**Researcher:** The target is the divalent-cation tolerance protein CutA from Actinomycetota, and the binder is a nanobody.

Target sequence: MTDPICEVIITGPDPDWLASFTHALVNDRLAACGHNIAPIRSIYRWAGVVHDACEARVALHTRSSCVAAIVERANREHPYEVPCVIATPIVEANPAYEAWILEETAG

Starting nanobody: EVQLVESGGGLVQPGGSLRLSCAASGFSFMFYYMYWVRQAPGKGLEWVSEISSFGGTKKYADSVEGRFTISRDNAKNTLYLQMNSLRPEDTAVYYCAKGYSPRSKRGEYFDSRGQGTLVTVSS

Predicted structure:
């Protein structure tokens, strides 16, 4: 019986910070990988104001049972007051890729 | 290491103009809100102006609104302040400062600033 796998999206203030955060997650086996992209144009409302900012974004591939730990890590270490950490189930994947994700996230 | 180097200050008569520049290095400049702050003799730091990452949002202290224009060139990692209609009360050391995201946890208004450039407005 295998854990479900998922994609976790995290945004951050700049590509260097987010890459370092991704390194930490992968090193600690909380994610098998993280695909970092930047720049992203982020439009959002915060404290009554609509902002138009430059950010970085990562898509992580991991097991669903790691999501709580990733959220906890982000709440502790992320520079944002309310960090974006959302998980989407992966409903189907290359079986070898799924096995690799599970192997690299086995505590 | 974050480095911010201001230039363009000097002595100018009331009603005159100056353009300040700030050369930035050691961080991904385009990702940060940038600020001008100033310190008049014997006074604390005063926020002057703010510009968003892409330059789409610009804000000014009431005391400089309509006279100062903040701008940035992300290709050159440079922040600017065009100061027109200068007054004696604009006399101060001007600093550029690297900000953080509006969603950042509480902290100082900016996390780094340069050495400053002196602007003196006097007859």
């Amino acid at each position: 019986m295998t854990d479900p796998i998922c994609e976790v999206i995290i945004t951050g203030p700049d590509p260097d910070w987010l890459a370092s955060f991704t390194h930490a997650l992968v090193n600690d086996r909380l994610a098998a990988c993280g695909h970092n992209i930047a720049p992203i144009r982020s439009i959002y409302r915060w404290a009554g104001v609509v902002h138009d900012a430059c950010e970085a974004r990562v898509a992580l591939h991991t097991r669903s049972s790691c999501v709580a730990a990733i959220v906890e890590r982000a709440n502790r270490e992320h520079p944002y007051e309310v960090p974006c950490v959302i998980a989407t189930p992966i409903v189907e994947a290359n079986p070898a890729y799924e096995a690799w994700i599970l192997e690299e996230t086995a505590g | 290491e974050v480095q911010l180097v201001e230039s363009g200050g000097g002595l100018v008569q009331p009603g005159g103009s100056l353009r300040l520049s700030c050369a930035a290095s050691g961080f991904s400049f385009m990702f940060y809100y940038m600020y001008w702050v100033r310190q008049a003799p014997g006074k604390g730091l005063e926020w002057v102006s703010e510009i968003s990452s892409f330059g789409g949002t610009k804000k000014y202290a009431d005391s400089v609104e309509g006279r100062f224009t903040i701008s940035r060139d992300n290709a050159k990692n440079t922040l600017y302040l065009q100061m027109n209609s200068l007054r004696p009360e604009d006399t101060a050391v001007y600093y550029c400062a690297k900000g953080y995201s509006p969603r950042s946890k509480r902290g100082e208004y900016f996390d780094s600033r340069g050495q400053g450039t002196l602007v003196t407005v006097s007859s």

How does it sit?

**Modeller:** All the structures and binding effects here are computed, not measured. Numbering runs sequentially along each chain, without an antibody scheme.

In the binder's CDR1, M30 rests on target P39, F31 lies among target D14, P15, A38, P39, C54 and E55, and Y32 and Y33 hydrogen-bond to target D14 and H51 respectively. In CDR2, F54 covers A53 and C54 on a target strand. In CDR3, P102 and R103 meet the region around target W46, while K105 lies along the target loop carrying P79 and Y80.

**Researcher:** What does M30F do in the binder's CDR1?

**Modeller:** It scores below the starting design, which remains the baseline. Methionine leans on target P39, whereas the phenylalanine design cannot be placed reliably. A rigid ring may fit less easily than a flexible chain.

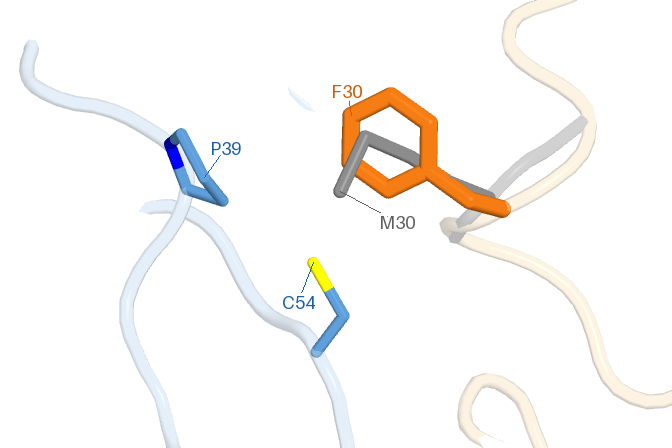
M30F beside target P39 and C54, with the old side chain gray, the new one orange and target residues blue. These views use one predicted model apiece and draw its polar contacts as dashes; the text goes by what most predictions agree on, which may be fewer bonds.

**Researcher:** And P102N, in CDR3?

**Modeller:** It is predicted to be damaging, so proline stays. P102 touches target H51, and its backbone hydrogen-bonds to target W46. With asparagine, no dependable pose emerges. Proline restricts the backbone and may hold the loop in shape for those contacts.

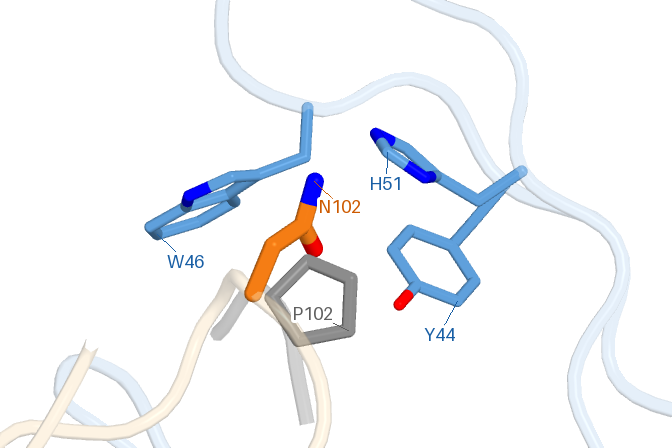
P102N with target Y44, W46 and H51.

**Researcher:** What about G107K, further along that loop?

**Modeller:** The modelled interface improves, and G107K enters the baseline. Glycine has no consistent partner, but lysine forms a salt bridge with target E81. Its long, positive side chain suits an acidic residue that binder R103 already holds through the backbone.

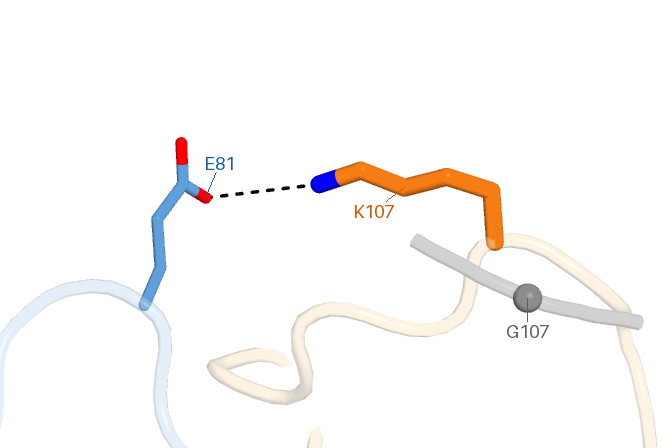
G107K with target E81.

**Researcher:** How does M30F fare with K107 present?

**Modeller:** It is inferior by the score and is dropped. Replacing the methionine against target P39 again leaves the pose uncertain, so the lysine in CDR3 does not appear to compensate.

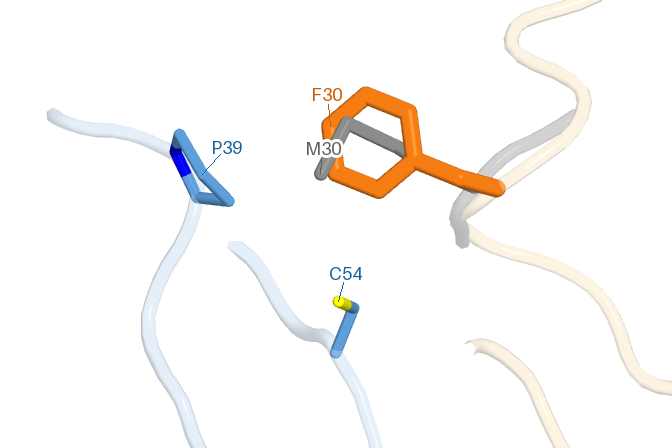
M30F in the K107 background, with target P39 and C54.

**Researcher:** What happens with S28N, in CDR1?

**Modeller:** This change is expected to enhance affinity and is carried forward. Serine only grazes target P15 and D16. Asparagine packs against P15 and hydrogen-bonds to target D14 and D16, probably because its amide reaches further toward these acidic residues at the start of a helix.

Elsewhere, binder Y33 gains a hydrogen bond to the backbone of target D52, and binder K105 settles against target E81. Binder F31 and Y32 stop packing against target D14.

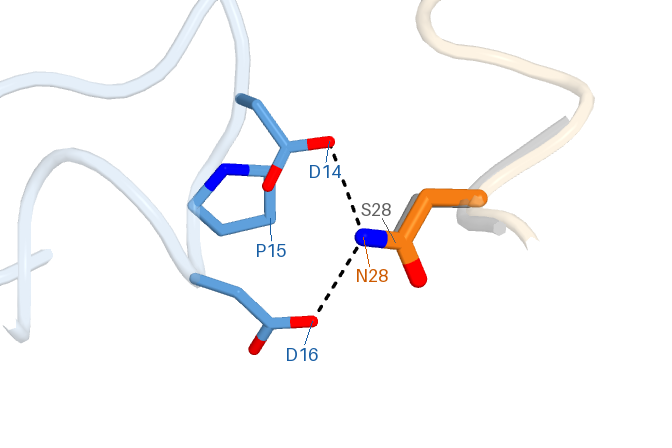
S28N with target D14, P15 and D16.

**Researcher:** And F54M, in CDR2?

**Modeller:** It is predicted to be tolerated, with no gain, so the baseline keeps F54. The ring contacts target R41, A53 and C54, and methionine retains A53 and C54. The hydrogen bond to the target D52 backbone passes from binder Y33 to binder S52. A flexible hydrophobic chain seems an adequate substitute here.

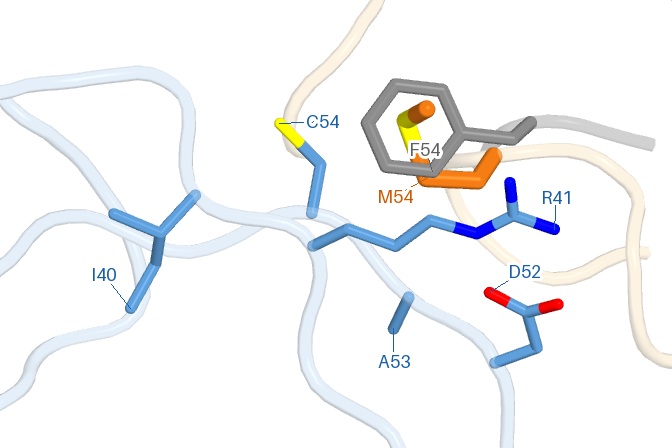
F54M with target I40, R41, D52, A53 and C54.

**Researcher:** What does F31L+S53W do, across CDR1 and CDR2?

**Modeller:** That design scores far below the baseline, and neither change is kept. Binder F31 sits among target P15, A38, P39, C54 and E55. Binder S53 touches target A53 and C54 and hydrogen-bonds to the C54 backbone. The new design has no trustworthy pose. Losing the ring could matter, as could crowding from tryptophan, but the pair cannot separate the two.

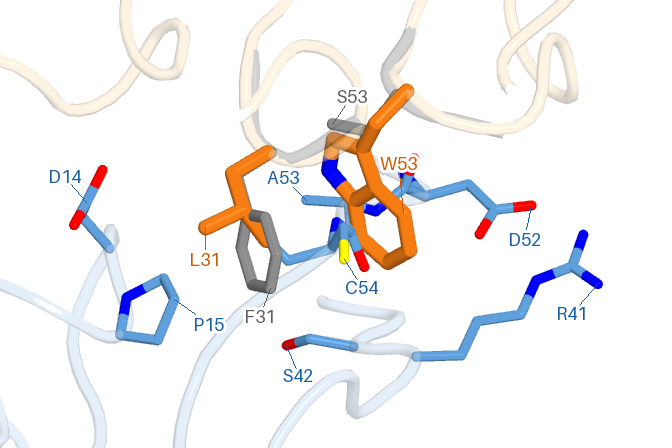
F31L+S53W laid onto the earlier design's pose, with target residues including P15, R41, A53 and C54.

**Researcher:** What about F31V alone?

**Modeller:** It is predicted to be severely damaging, and F31 stays. Phenylalanine spans from target P15 to P39 and C54, while the valine design finds no convincing placement. Valine is hydrophobic too, but probably too short to join these separate stretches of the target.

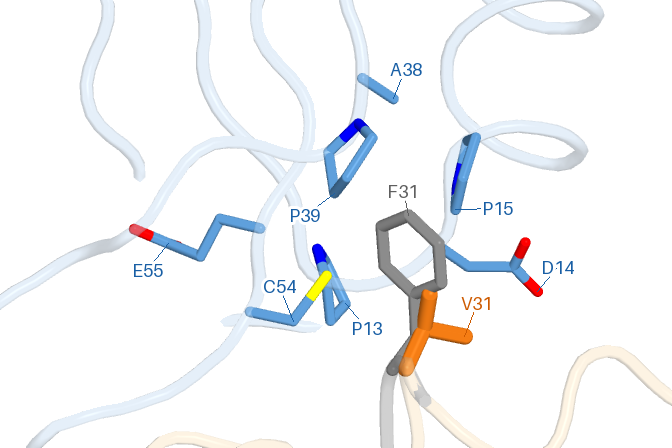
F31V with target residues including P15, A38, P39, C54 and E55.

**Researcher:** How does T57V, in CDR2, compare?

**Modeller:** It scores about level with the baseline and is not adopted. Threonine and the similarly shaped valine both just brush target D52, although binder Y33 gains packing against that residue. The threonine hydroxyl appears to contribute little.

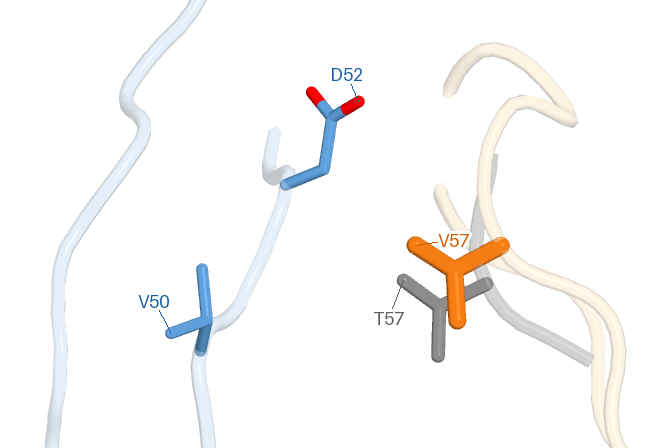
T57V with target V50 and D52.

**Researcher:** And F31M, back in CDR1?

**Modeller:** The modelled interface deteriorates sharply, so the baseline stands. Methionine keeps target P15, C54 and E55 but loses A38 and P39. Hydrogen bonds also disappear between binder N28 and target D14, and between binder Y33 and the target D52 backbone. This suggests that a narrow, flexible chain cannot fill the site as a broad ring does.

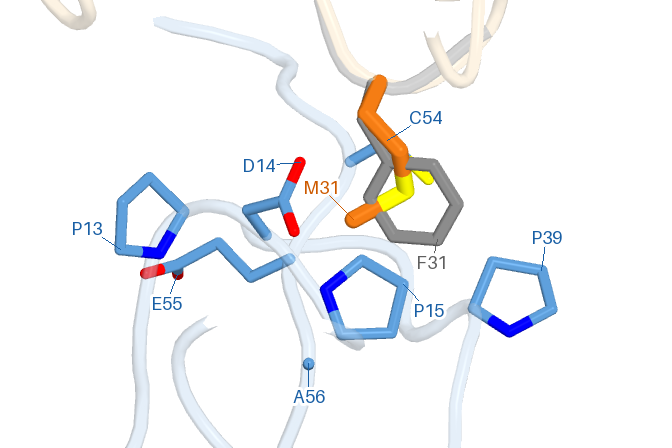
F31M with target residues including D14, P15, P39, C54 and E55.

**Researcher:** What does R103G do in CDR3?

**Modeller:** It is expected to reduce affinity and is discarded. Arginine lies against target Y44, W46 and Y80 and forms a salt bridge with target E55. Glycine retains only the backbone-to-backbone hydrogen bond with target E81. The backbone bond from binder P102 also shifts from target W46 to Y44. Lost packing, lost charge or a looser loop could each contribute.

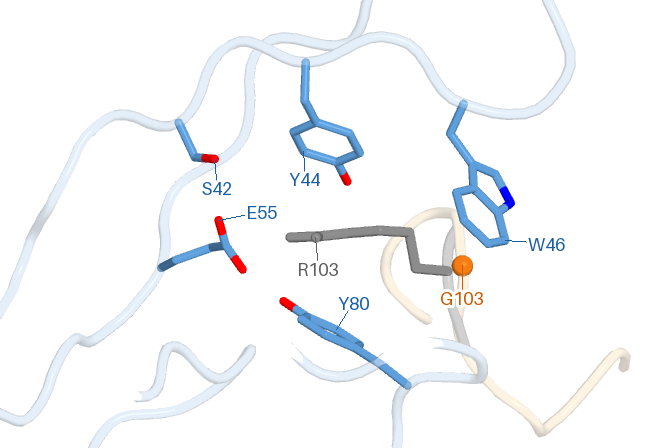
R103G with target S42, Y44, W46, E55 and Y80.

**Researcher:** And R103L at the same position?

**Modeller:** Leucine is predicted to be tolerated, with no clear advantage, so R103 remains. It lacks the salt bridge to target E55 but preserves the packing against target Y44, W46 and Y80, along with the backbone bond to E81. Set beside glycine, this suggests that covering the aromatic patch matters more than carrying a charge.

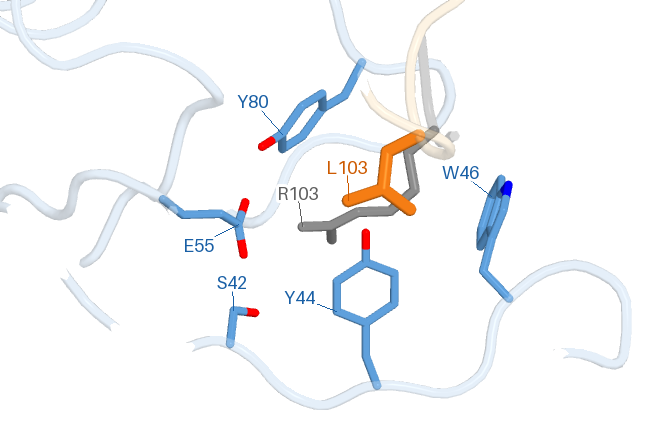
R103L with target S42, Y44, W46, E55 and Y80.

**Researcher:** What comes of T57H, in CDR2?

**Modeller:** The score hardly moves, and threonine is retained. Its glancing contact with target D52 gives way to a histidine with no stable partner, and binder Y33 loses its bond to the D52 backbone. As with valine, the position looks peripheral.

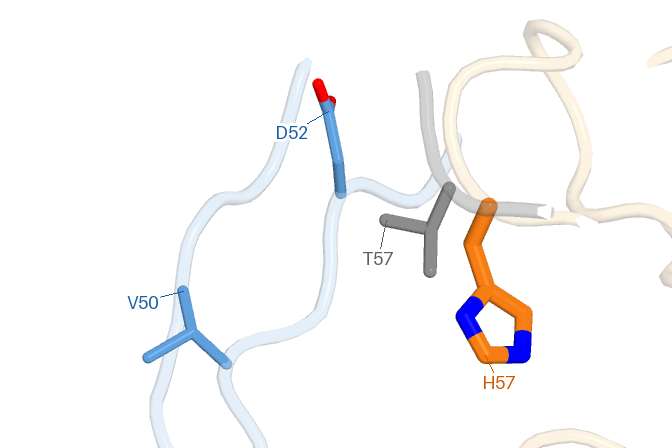
T57H with target V50 and D52.

**Researcher:** How about S53V, in the same loop?

**Modeller:** It scores below the baseline and is set aside. Valine still touches target A53 but loses serine's packing and hydrogen bond with target C54. Binder Y33 loses its bond to the target D52 backbone, while binder R103 gains one to target Y80. A branched side chain without a hydroxyl may sit poorly so close to the strand.

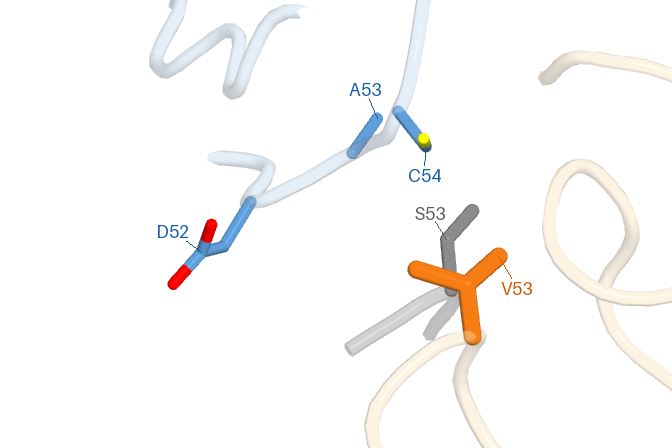
S53V with target D52, A53 and C54.

**Researcher:** And its neighbour, F54L?

**Modeller:** Predicted affinity is essentially unchanged, so F54 stays. Leucine reaches target R41, A53 and C54 just as phenylalanine does, though the bond from binder Y33 to the target D52 backbone goes. Together with methionine, it suggests that hydrophobic bulk is enough here, aromatic or not.

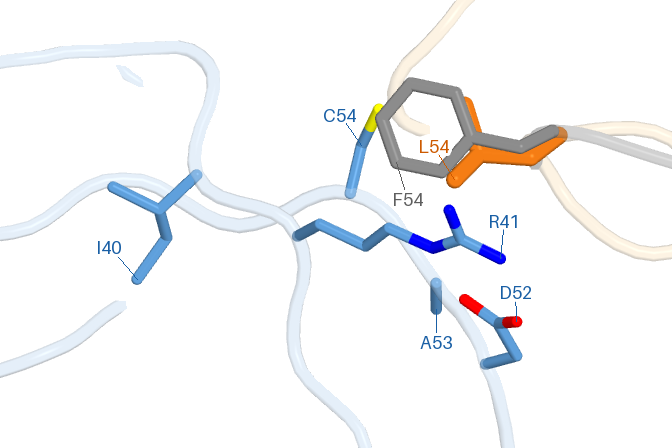
F54L with target I40, R41, D52, A53 and C54.

**Researcher:** What does G56T do, also in CDR2?

**Modeller:** This design is superior by the score and becomes the baseline. Glycine makes no lasting contact, whereas threonine hydrogen-bonds to target D52. A hydroxyl is a good partner for aspartate, which may explain the gain even though binder Y33 loses its bond to that residue's backbone.

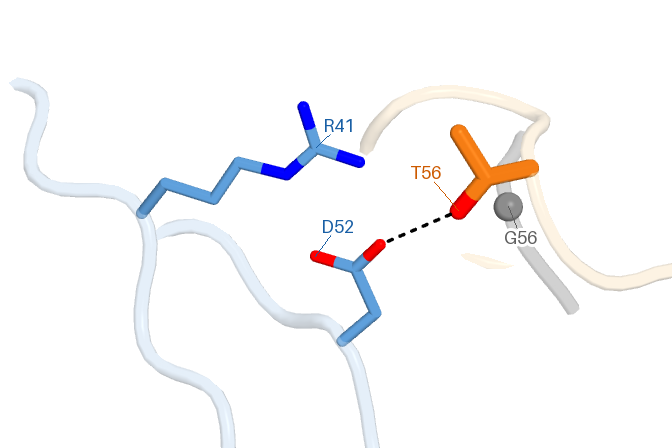
G56T with target R41 and D52.

**Researcher:** What about S52R+S53G in that loop?

**Modeller:** The pair is predicted to be advantageous, and both changes are kept. Binder S52 only skims target D52, while arginine reaches the backbone of target V50 with a hydrogen bond. Glycine gives up the contacts of binder S53 with target A53 and C54. Binder F54 gains target I40, binder Y33 bonds to target H51 as in the starting design, and binder T56 switches its hydrogen bond from target D52 to R41.

Glycine may let the loop resettle where valine cannot, but neither change appears alone, so the credit belongs to the pair.

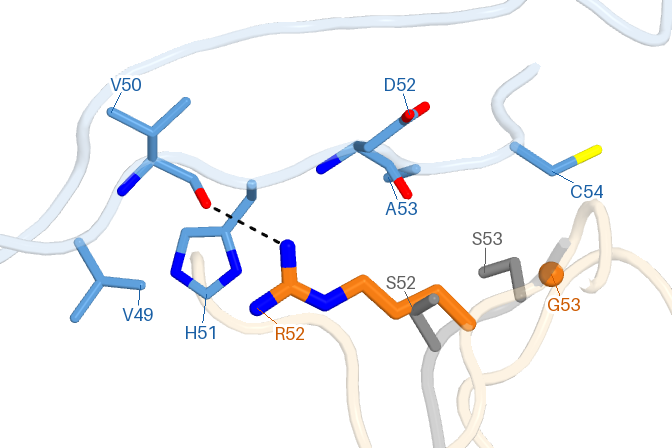
S52R+S53G with the target strand from V49 to C54.

**Researcher:** And F31Y, in CDR1?

**Modeller:** It scores on a par with the baseline, which keeps F31. Tyrosine preserves the contacts with target P15, A38, P39, C54 and E55, while binder F54 loses target I40. The aromatic ring seems to be what this site needs, and the hydroxyl brings no evident benefit.

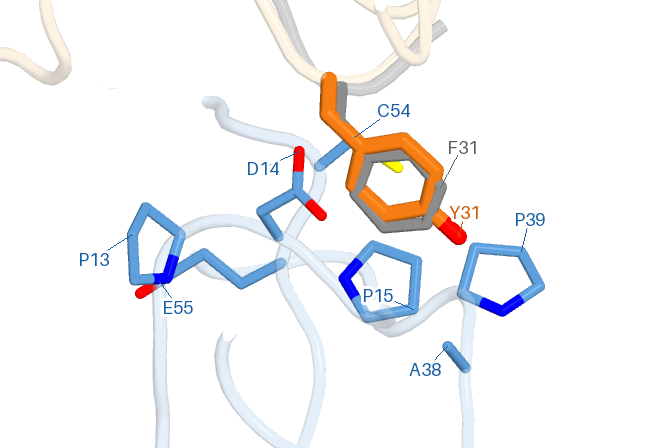
F31Y with target residues including P15, A38, P39, C54 and E55.

**Researcher:** Which design is best overall?

**Modeller:** The one carrying S28N+S52R+S53G+G56T+G107K. It scores far above the starting design, and its interface is predicted with moderate confidence.

Final nanobody: EVQLVESGGGLVQPGGSLRLSCAASGFNFMFYYMYWVRQAPGKGLEWVSEIRGFGTTKKYADSVEGRFTISRDNAKNTLYLQMNSLRPEDTAVYYCAKGYSPRSKRKEYFDSRGQGTLVTVSS

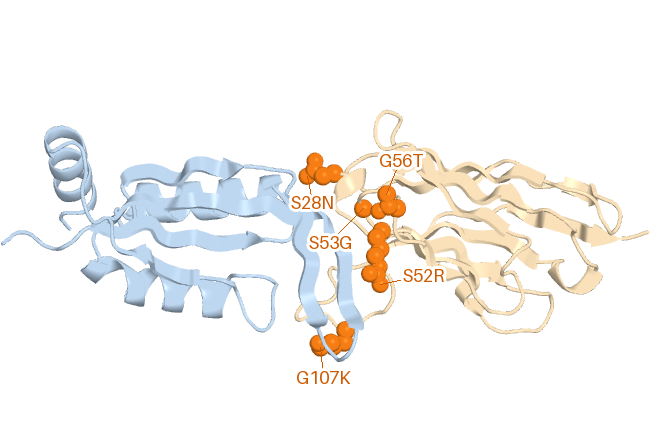
The whole final complex, with the target pale blue, the binder pale orange and side chains that differ from the start as orange spheres.

**Researcher:** What does this target want from a binder?

**Modeller:** The predictions favor an aromatic ring at binder position 31, either phenylalanine or tyrosine, between target P15, P39 and C54. Binder position 103 appears to need enough side chain to cover target Y44, W46 and Y80, with arginine and leucine both serving. Binder position 54 accepts phenylalanine, leucine or methionine, and position 57 seems to matter little.

Around that packing, they favor polar side chains that reach a partner: binder N28 for target D14 and D16, binder K107 for target E81, and binder T56 for target D52 or R41. Binder R52, reaching the target V50 backbone, is favored together with G53.

On the binder, they argue most strongly against valine or methionine at 31 and the combination F31L+S53W. They also disfavor phenylalanine in place of M30, valine at 53, asparagine in place of P102, and glycine at 103.